The binder covers a patch of strand, loop and helix on PRTRC system protein C from Tenacibaculum sp. MAR_2009_124. It is an antibody Fv, with residues numbered sequentially along each chain. Every structure and binding effect described here is a computed prediction rather than an experimental finding.

Target sequence: MKIDQIKRNFCFVNGSEKITLDDINPTLSNEDILNHFSNLYPELTTAKIVDLGFVDGENKIEFRTIAGTKG

Starting design: VH: EVKLVESGGGLVQPGGSLSLSCAASGFTFEFYPFTWVRQPPGKALEWLALIRTKPQGDTTEYSASVKGRFTISRDNSQSILYLQMNALRAEDSATYYCTRIDPQSVQENYWGQGTTLTVSS VL: DIQMTQSPASLSVSVGETVTITCRATKNINAFVAWYQQKQGRSPQLLVYAANILTDGVPSRFSGSGSGTQFSLRINSLQSEDFGNYYCQHTHKMRMTFGGGTKLEIK

The two are predicted to dock like this:
């Protein structure tokens, strides 16, 4: 059975590159997802969670680093 | 297909050195982190070292058990991962695996078949 | 410095039974536990990540659960191909600590 669920789309900017991150577990909060990826991307440890709202049926969420706030 | 092939294992005396290689193919090597994990015969898996991606500056992490003796490195142009092992001890005898970390799950989801190191006097 | 204590160390069961393997972390690791299967003579294979997300291609008789400090891997309707070693793992600050393993023997 397909259930229409709101999908989350995560990203962060690393220099000039935008890195897309999967919603690896839909039951996890945005903070949990951030913490998960901060294990691989240390620059996310101090990132802010910015909810950019719905775009094309997905909830777009950006993890904003200090470096990313300049670009 | 993603493929990882370890080589360089063998027999070494205590105090010796050996370098392991992991040849990678089927993906864009420089965008993936890698680890080395070992398993002594009949014993548990033990993580040893990690190297991050080229965009992350090839930064490294080591377990306490090998820090100072082992060096993980990568040749991004050749798609080869290395483990330089110095001051080898009998407890370093194990099968050594290279792994590719999936950037989404942040887990070792591709493993080579392993290469075996025996350290004996 | 997070340790993973895995139990039982070994388990001898019959085909068709349901088994549960547990893993305890010394600190809260939220849901960041993976489970691996290693069959004799082979490399480990990832079964579950993020506590309860089944890796593509893994049979649905496998499931993971837990959060915080206690985690479980459950195998329903055990099949003869399920024997081998099972390991839990966490990735706190990329210190990918494995549990001590569980040897699953089929009677």
């Amino acid at each position: 059975m397909k259930i229409d669920q709101i999908k989350r789309n995560f990203c962060f900017v690393n220099g000039s590159e935008k890195i897309t991150l999967d919603d690896i577990n839909p039951t996890l909060s945005n903070e949990d997802i951030l913490n998960h990826f901060s294990n691989l991307y240390p620059e996310l440890t101090t990132a802010k969670i910015v909810d950019l709202g719905f775009v094309d049926g997905e909830n777009k969420i950006e993890f904003r680093t200090i470096a990313g706030t300049k670009g | 297909e993603v493929k990882l092939v370890e080589s360089g294992g063998g027999l070494v005396q205590p105090g010796g050195s050996l370098s392991l290689s992991c040849a990678a193919s089927g993906f864009t090597f420089e965008f993936y982190p890698f680890t080395w994990v070992r398993q002594p015969p009949g014993k548990a898996l033990e993580w040893l070292a990690l190297i991050r991606t080229k965009p992350q500056g090839d930064t490294t992490e080591y377990s306490a058990s090998v820090k100072g003796r082992f060096t993980i490195s990568r040749d991004n142009s050749q798609s080869i991962l290395y483990l330089q092992m110095n001051a080898l001890r009998a407890e370093d005898s194990a099968t050594y695996y290279c792994t590719r970390i999936d950037p989404q799950s942040v887990q070792e989801n591709y493993w080579g078949q392993g290469t075996t190191l025996t350290v004996s006097s | 410095d997070i340790q993973m204590t895995q139990s039982p160390a070994s388990l001898s069961v019959s085909v068709g039974e349901t088994v549960t393997i547990t893993c305890r972390a010394t600190k809260n690791i939220n849901a960041f536990v993976a489970w691996y299967q290693q069959k004799q003579g082979r490399s480990p294979q990832l079964l579950v990540y993020a506590a309860n997300i089944l890796t593509d291609g893994v049979p649905s008789r496998f499931s993971g659960s837990g959060s915080g400090t206690q985690f479980s891997l459950r195998i329903n309707s055990l099949q003869s191909e399920d024997f081998g070693n099972y390991y839990c793992q966490h990735t706190h600050k990329m210190r990918m600590t494995f549990g001590g393993g569980t040897k699953l023997e089929i009677k």

At the outset, heavy-chain CDR-H3 reaches from the target's strand residues T20 and L21 to its helical H36, F37 and L40. Light-chain CDR-L2 meets the target's loop at N25, while CDR-L1 and CDR-L3 lie near target H36 and N39. Each step mutates the best design so far and is compared with it.

## Step 1: light-chain F32Y

Q: Is the light-chain F32Y variant predicted to hold the target more tightly?

A: Seemingly not; its modelled grip loosens. This CDR-L1 phenylalanine packs against target N35 and H36. Tyrosine adds only a hydroxyl, which may be hard to accommodate, but the variant cannot be placed reliably enough to tell. Phenylalanine stays.

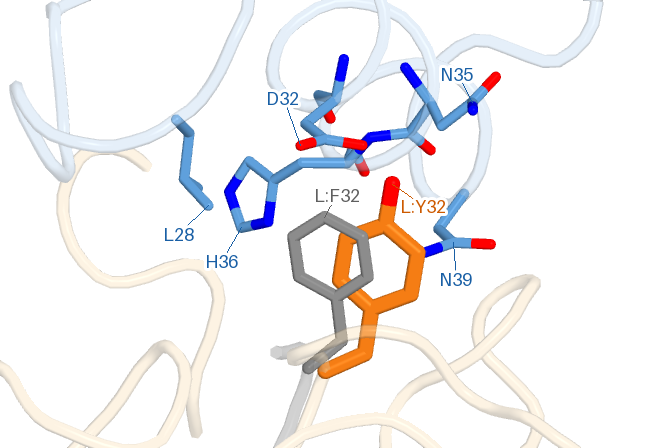
Light-chain F32Y is overlaid on the earlier pose near target N35 and H36, with the old side chain gray, the new one orange and target residues blue. These views use one predicted model apiece and draw its polar contacts as dashes; the discussion ignores those that don't recur across predictions.

## Step 2: heavy-chain Q107R

Q: Could heavy-chain Q107R cost the binder some of its predicted grip?

A: No, the computed grip tightens greatly, and the mutation is kept. Neither side chain at this CDR-H3 position touches the target steadily, so direct contact does not explain the gain.

The surroundings do shift. Heavy-chain R52 gains a hydrogen bond to the target's N39 backbone, and the heavy-chain P103 backbone gains one to target Y41. Heavy-chain Q104 loses some contact with target D22 and H36, while heavy-chain D102 approaches the like-charged D22. The loop may simply be settling differently.

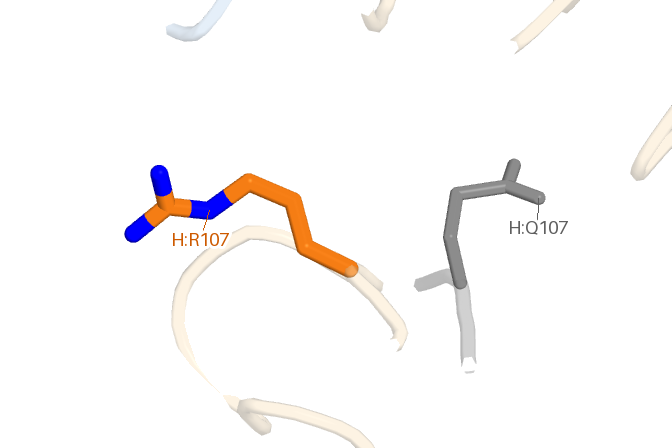
Heavy-chain Q107R is shown with no target residue close enough to draw.

## Step 3: heavy-chain Q104K, light-chain K93N

Q: Against the best design so far, do heavy-chain Q104K and light-chain K93N improve predicted binding?

A: Yes, modelled binding improves, and both carry forward. In CDR-H3, glutamine hydrogen-bonded to the target's T20 backbone; lysine, a long, flexible donor, bonds to its side chain. The backbone pairing with target D22 persists.

In CDR-L3, light-chain position 93 loses its backbone bond to target N39, but light-chain H92 picks one up. Light-chain F32 also gains packing on target I24. Neither mutation can be credited alone.

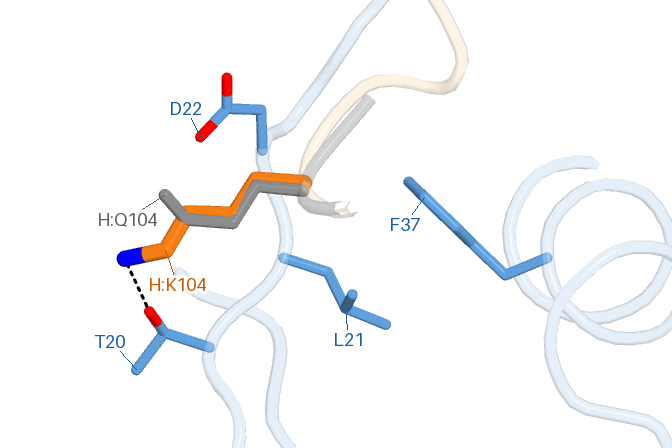
Heavy-chain Q104K is shown beside target T20, L21, D22 and F37.

## Step 4: heavy-chain Q56S, light-chain A31L and F32L

Q: Is a variant with heavy-chain Q56S and light-chain A31L and F32L expected to hold on more tightly?

A: Seemingly not; its predicted grip loosens sharply, and all three are dropped. Serine in CDR-H2 loses glutamine's hydrogen bond to the target's L40 backbone. Light-chain L31 adds packing on target N25 and L28, but light-chain L32 reaches only target H36, where the broader ring also covered I24 and L28. That lost coverage is one possible cause.

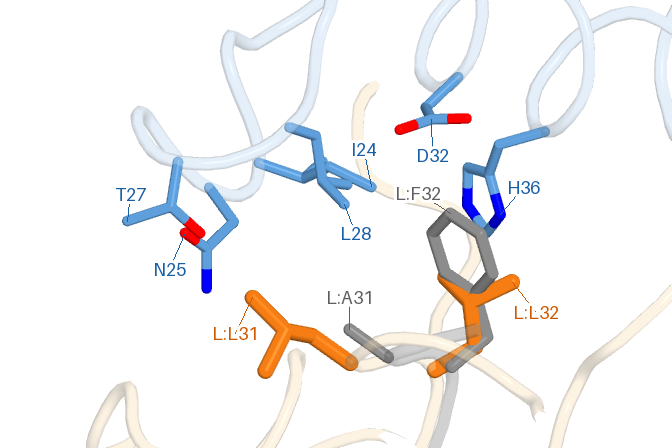
Light-chain A31L and F32L are shown near target I24, N25, L28 and H36.

## Step 5: heavy-chain R52S and V106D, light-chain N52V

Q: Could heavy-chain R52S and V106D, with light-chain N52V, weaken the modelled grip?

A: Yes, it is predicted to loosen greatly, so none is kept. Heavy-chain R52 bonded to the backbone of target N39 and L40, heavy-chain V106 packed against target H36, F37 and L40, and light-chain N52 bonded to target N25.

No dependable pose emerges. Serine is short, valine's side chain cannot hydrogen-bond, and aspartate brings charge to a largely nonpolar spot; any of these could contribute.

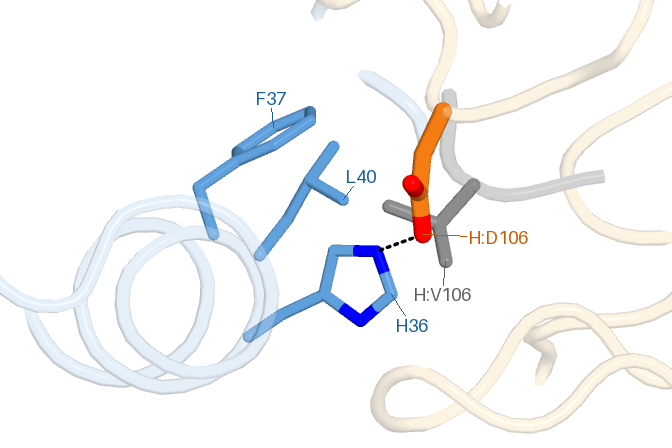
Heavy-chain V106D is shown with target H36, F37 and L40.

## Step 6: heavy-chain S105A, light-chain N30G and A31T

Q: Does predicted binding improve with heavy-chain S105A and light-chain N30G and A31T?

A: No, computed binding declines steeply, and the set is discarded. Heavy-chain S105 rested against target D22, which alanine only grazes. Glycine removes the hydrogen bond from light-chain N30 to target D32, and light-chain T31 adds little contact. Stripping polar groups from beside the target's aspartates may be costly, though the effects cannot be separated.

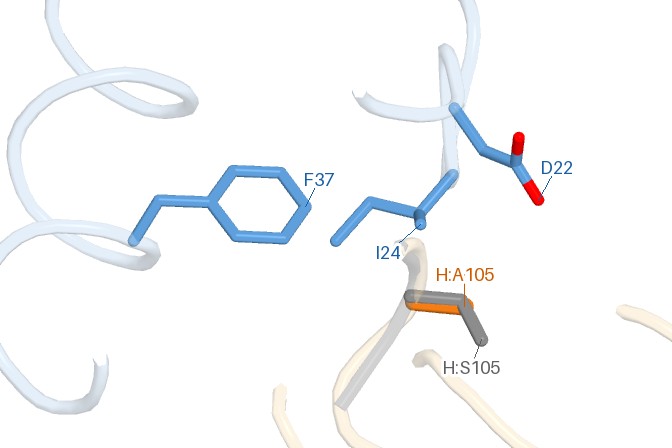
Heavy-chain S105A is shown near target D22, I24 and F37.

## Step 7: light-chain M96Y

Q: Does the light-chain M96Y variant hold on more tightly in the model?

A: Seemingly not; its predicted grip loosens, so methionine remains. Neither residue at this CDR-L3 position makes lasting target contact. Heavy-chain R52 and Q56 actually gain packing on target L40 and Y41, respectively, so the contacts leave the decline unexplained.

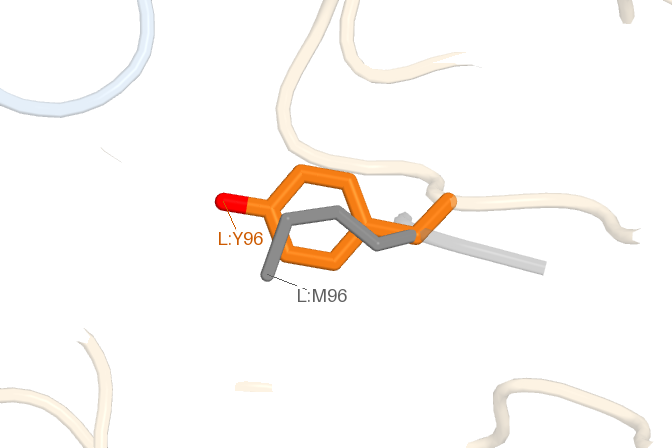
Light-chain M96Y is shown with no target residue within drawing range.

## Step 8: light-chain F32N

Q: Could light-chain F32N cost some of the expected grip?

A: Yes, the modelled grip loosens greatly, and phenylalanine is retained. Asparagine hydrogen-bonds to target N35 and H36 but gives up the packing on I24 and L28. The bonds from light-chain N30 to target D32 and from heavy-chain R52 to target N39 also disappear. New polar contacts apparently cannot replace a flat, nonpolar ring here.

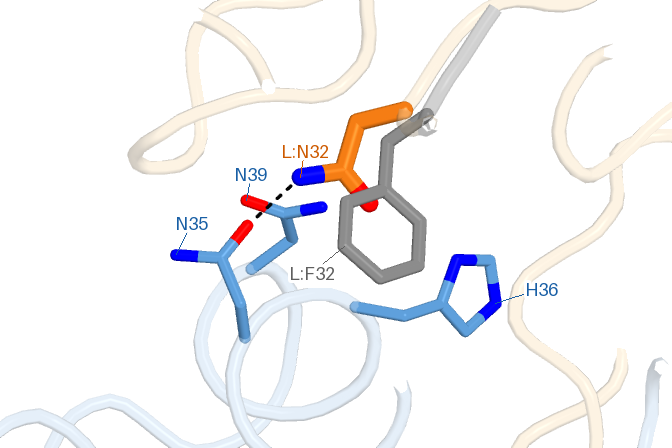
Light-chain F32N is shown by target N35, H36 and N39, with the old binder overlaid on the new pose.

## Step 9: heavy-chain K104W and V106W, light-chain A50L

Q: Compared with the best design so far, do heavy-chain K104W and V106W plus light-chain A50L improve modelled binding?

A: No, predicted binding falls a long way, and none carries forward. Heavy-chain K104 bonded to target T20 and D22, heavy-chain V106 sat against the target's helix, and light-chain A50 in CDR-L2 nestled against target N25. Every replacement is bulkier, so crowding is plausible, but the variant's position is too uncertain to confirm it.

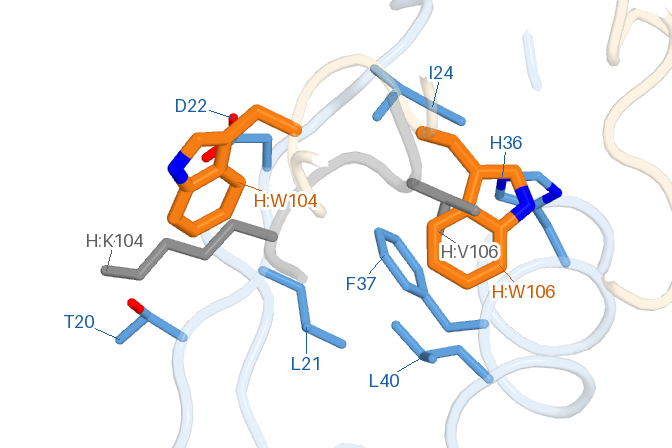
Heavy-chain K104W and V106W are overlaid on the earlier pose near target T20, D22, H36, F37 and L40.

## Step 10: heavy-chain F31N and V106T, light-chain H92L

Q: Is the variant carrying heavy-chain F31N and V106T and light-chain H92L predicted to hold on more tightly?

A: Seemingly yes; its computed grip tightens, and all three are adopted. Threonine keeps valine's branched shape and its packing on target H36 and F37, losing L40 but adding a hydrogen bond to H36. The backbone bond at light-chain position 92 moves from target N39 to H36. Heavy-chain position 31, in CDR-H1, has no steady contact either way. Closer engagement of target H36 may explain the gain, though no mutation is isolated.

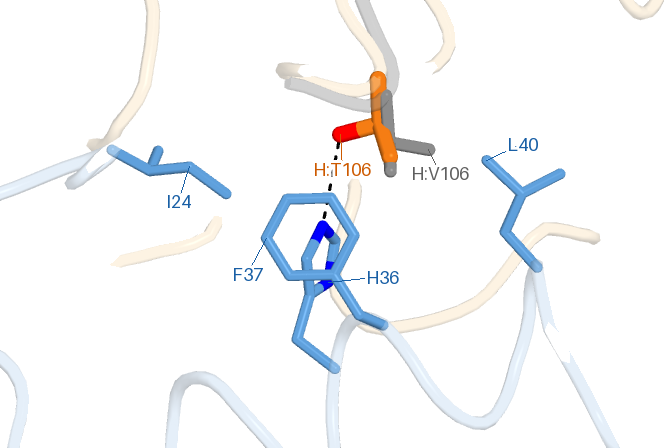
Heavy-chain V106T is shown among target I24, H36, F37 and L40.

## Step 11: light-chain L92T and M94L

Q: Could light-chain L92T and M94L loosen the predicted grip?

A: Yes, the modelled hold weakens, and both are set aside. Light-chain L94 packs on target N39 and L40, as methionine did. With threonine, the backbone bond at light-chain position 92 returns from target H36 to N39. This fits a preference for bonding to H36, although the mutation at 94 could also matter.

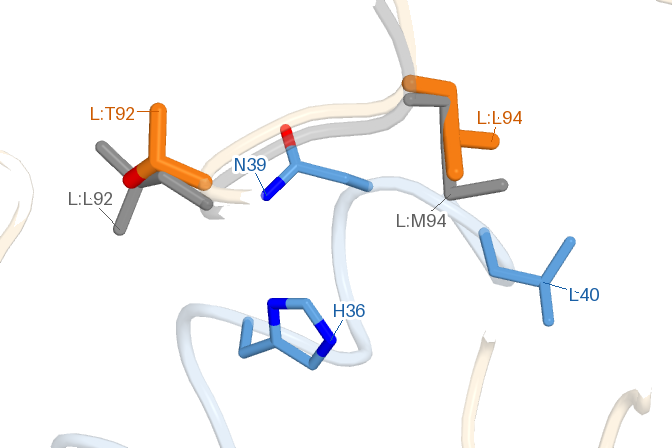
Light-chain L92T and M94L are shown beside target H36, N39 and L40.

## Step 12: heavy-chain R107N

Q: Does heavy-chain R107N improve on the predicted binding of the best design so far?

A: No, computed binding is on a par, and arginine stays. It only brushes target D22, and asparagine makes no steady contact. Since a neutral residue now does about as well, positive charge seems unnecessary here and is a doubtful explanation for step 2.

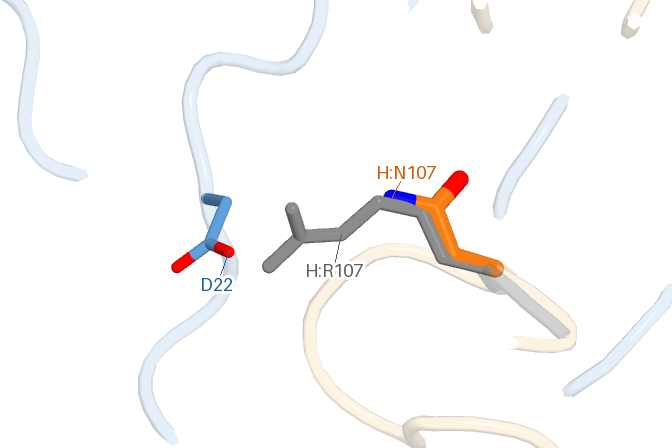
Heavy-chain R107N is shown with target D22.

## Step 13: heavy-chain R52S, light-chain N52D

Q: Should heavy-chain R52S with light-chain N52D hold the target more tightly, according to the model?

A: Seemingly not; the predicted grip loosens drastically, and neither is kept. Heavy-chain R52 lay against target L40 and bonded to the backbone there and at N39, while light-chain N52 bonded to target N25.

The variant finds no convincing pose. Serine lacks arginine's reach, and aspartate lacks asparagine's donor group. As in step 5, both positions change together, so the blame cannot be divided.

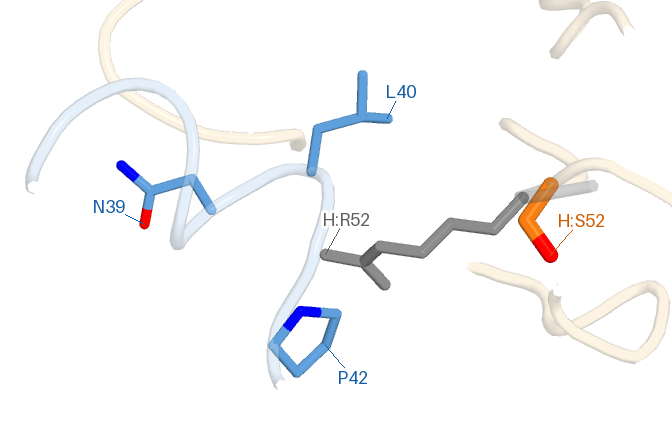
Heavy-chain R52S is shown near target N39, L40 and P42.

## Step 14: heavy-chain Q56S

Q: Could heavy-chain Q56S alone cost the binder some predicted grip?

A: No, the modelled grip stays about as before, and glutamine remains. Serine gives up the bond to the target's L40 backbone and the packing on Y41, while heavy-chain R52 gains packing on target P42. Glutamine's contacts appear dispensable, which points toward the light-chain mutations in step 4.

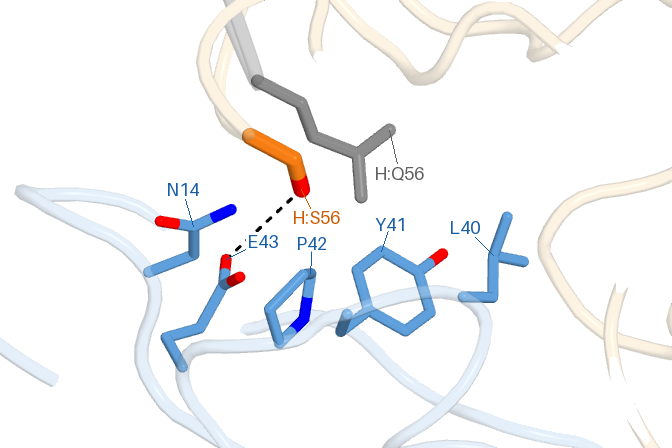
Heavy-chain Q56S is shown near target L40, Y41, P42 and E43.

## Step 15: heavy-chain T106P

Q: Relative to the best design so far, does heavy-chain T106P improve expected binding?

A: No, predicted binding declines severely, so threonine is retained. Proline loses the hydrogen bond to target H36 and the packing on H36 and F37, merely skimming I24. Valine served here without that bond, so lost packing or a distorted CDR-H3 backbone seems the likelier cause.

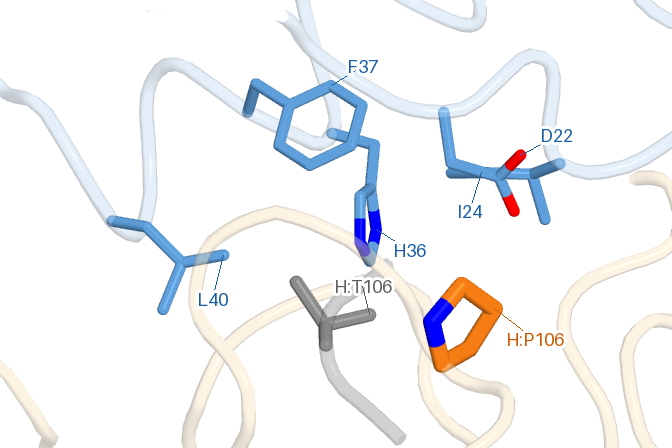
Heavy-chain T106P is shown with target D22, I24, H36, F37 and L40.

## Step 16: heavy-chain P33V, light-chain A31L and I53V

Q: Is a variant with heavy-chain P33V and light-chain A31L and I53V predicted to hold on more tightly?

A: Seemingly not; its computed grip stays similar, and the mutations are not adopted. Light-chain L31 gains packing on target N25 and L28, and light-chain V53 on N25. Meanwhile, heavy-chain V33 in CDR-H1 loses most of proline's contact with target L40, and heavy-chain K104 loses its bond to target T20. Gains and losses may cancel. Tolerance of light-chain A31L here makes F32L the leading suspect in step 4.

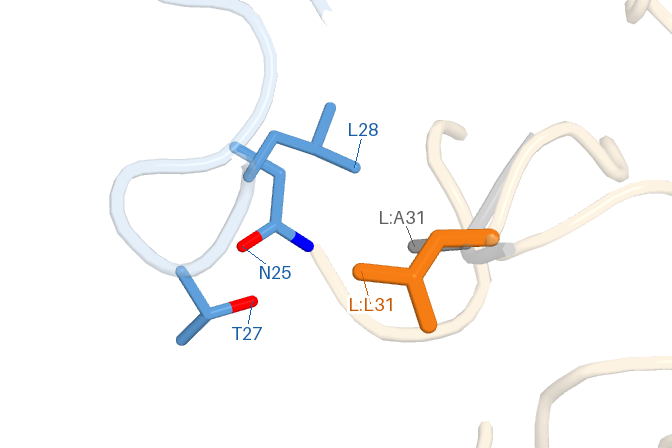
Light-chain A31L is shown beside target N25, T27 and L28.

## What the predictions favor

The best design overall comes from step 10. It carries heavy-chain F31N, Q104K, V106T and Q107R with light-chain H92L and K93N, and is predicted to bind far better than the start, with a confidently modelled interface.

Final design: VH: EVKLVESGGGLVQPGGSLSLSCAASGFTFENYPFTWVRQPPGKALEWLALIRTKPQGDTTEYSASVKGRFTISRDNSQSILYLQMNALRAEDSATYYCTRIDPKSTRENYWGQGTTLTVSS VL: DIQMTQSPASLSVSVGETVTITCRATKNINAFVAWYQQKQGRSPQLLVYAANILTDGVPSRFSGSGSGTQFSLRINSLQSEDFGNYYCQHTLNMRMTFGGGTKLEIK

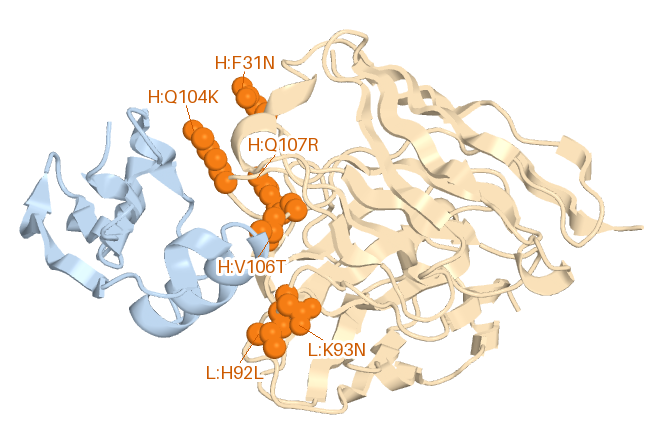
The final complex shows the target in pale blue, the binder in pale orange and side chains that differ from the start as orange spheres.

The predictions center on the target's helix around H36. They favor a small, branched, uncharged side chain at heavy-chain 106, packing on target H36 and F37, and phenylalanine at light-chain 32, covering target L28 and H36. Backbone bonds from light-chain T91 and L92 also meet H36.

Around this center, the favored design uses long hydrogen-bond donors: heavy-chain R52 for the target's N39 and L40 backbone, and heavy-chain K104 for target T20. Small residues at heavy-chain 105 and light-chain 50 fit against target D22 and N25, and light-chain N30 and N52 bond to target D32 and N25. Evidence for these comes only from combined mutations. Heavy-chain 56 tolerates serine, and heavy-chain 107 does about equally well with arginine or asparagine.

The predictions argue against tyrosine or asparagine at light-chain 32, tyrosine at light-chain 96 and proline at heavy-chain 106. With less certainty, they also discourage leucine at light-chain 32, shortening heavy-chain R52, and putting charge or bulk at heavy-chain 106, where the binder meets the target's helix.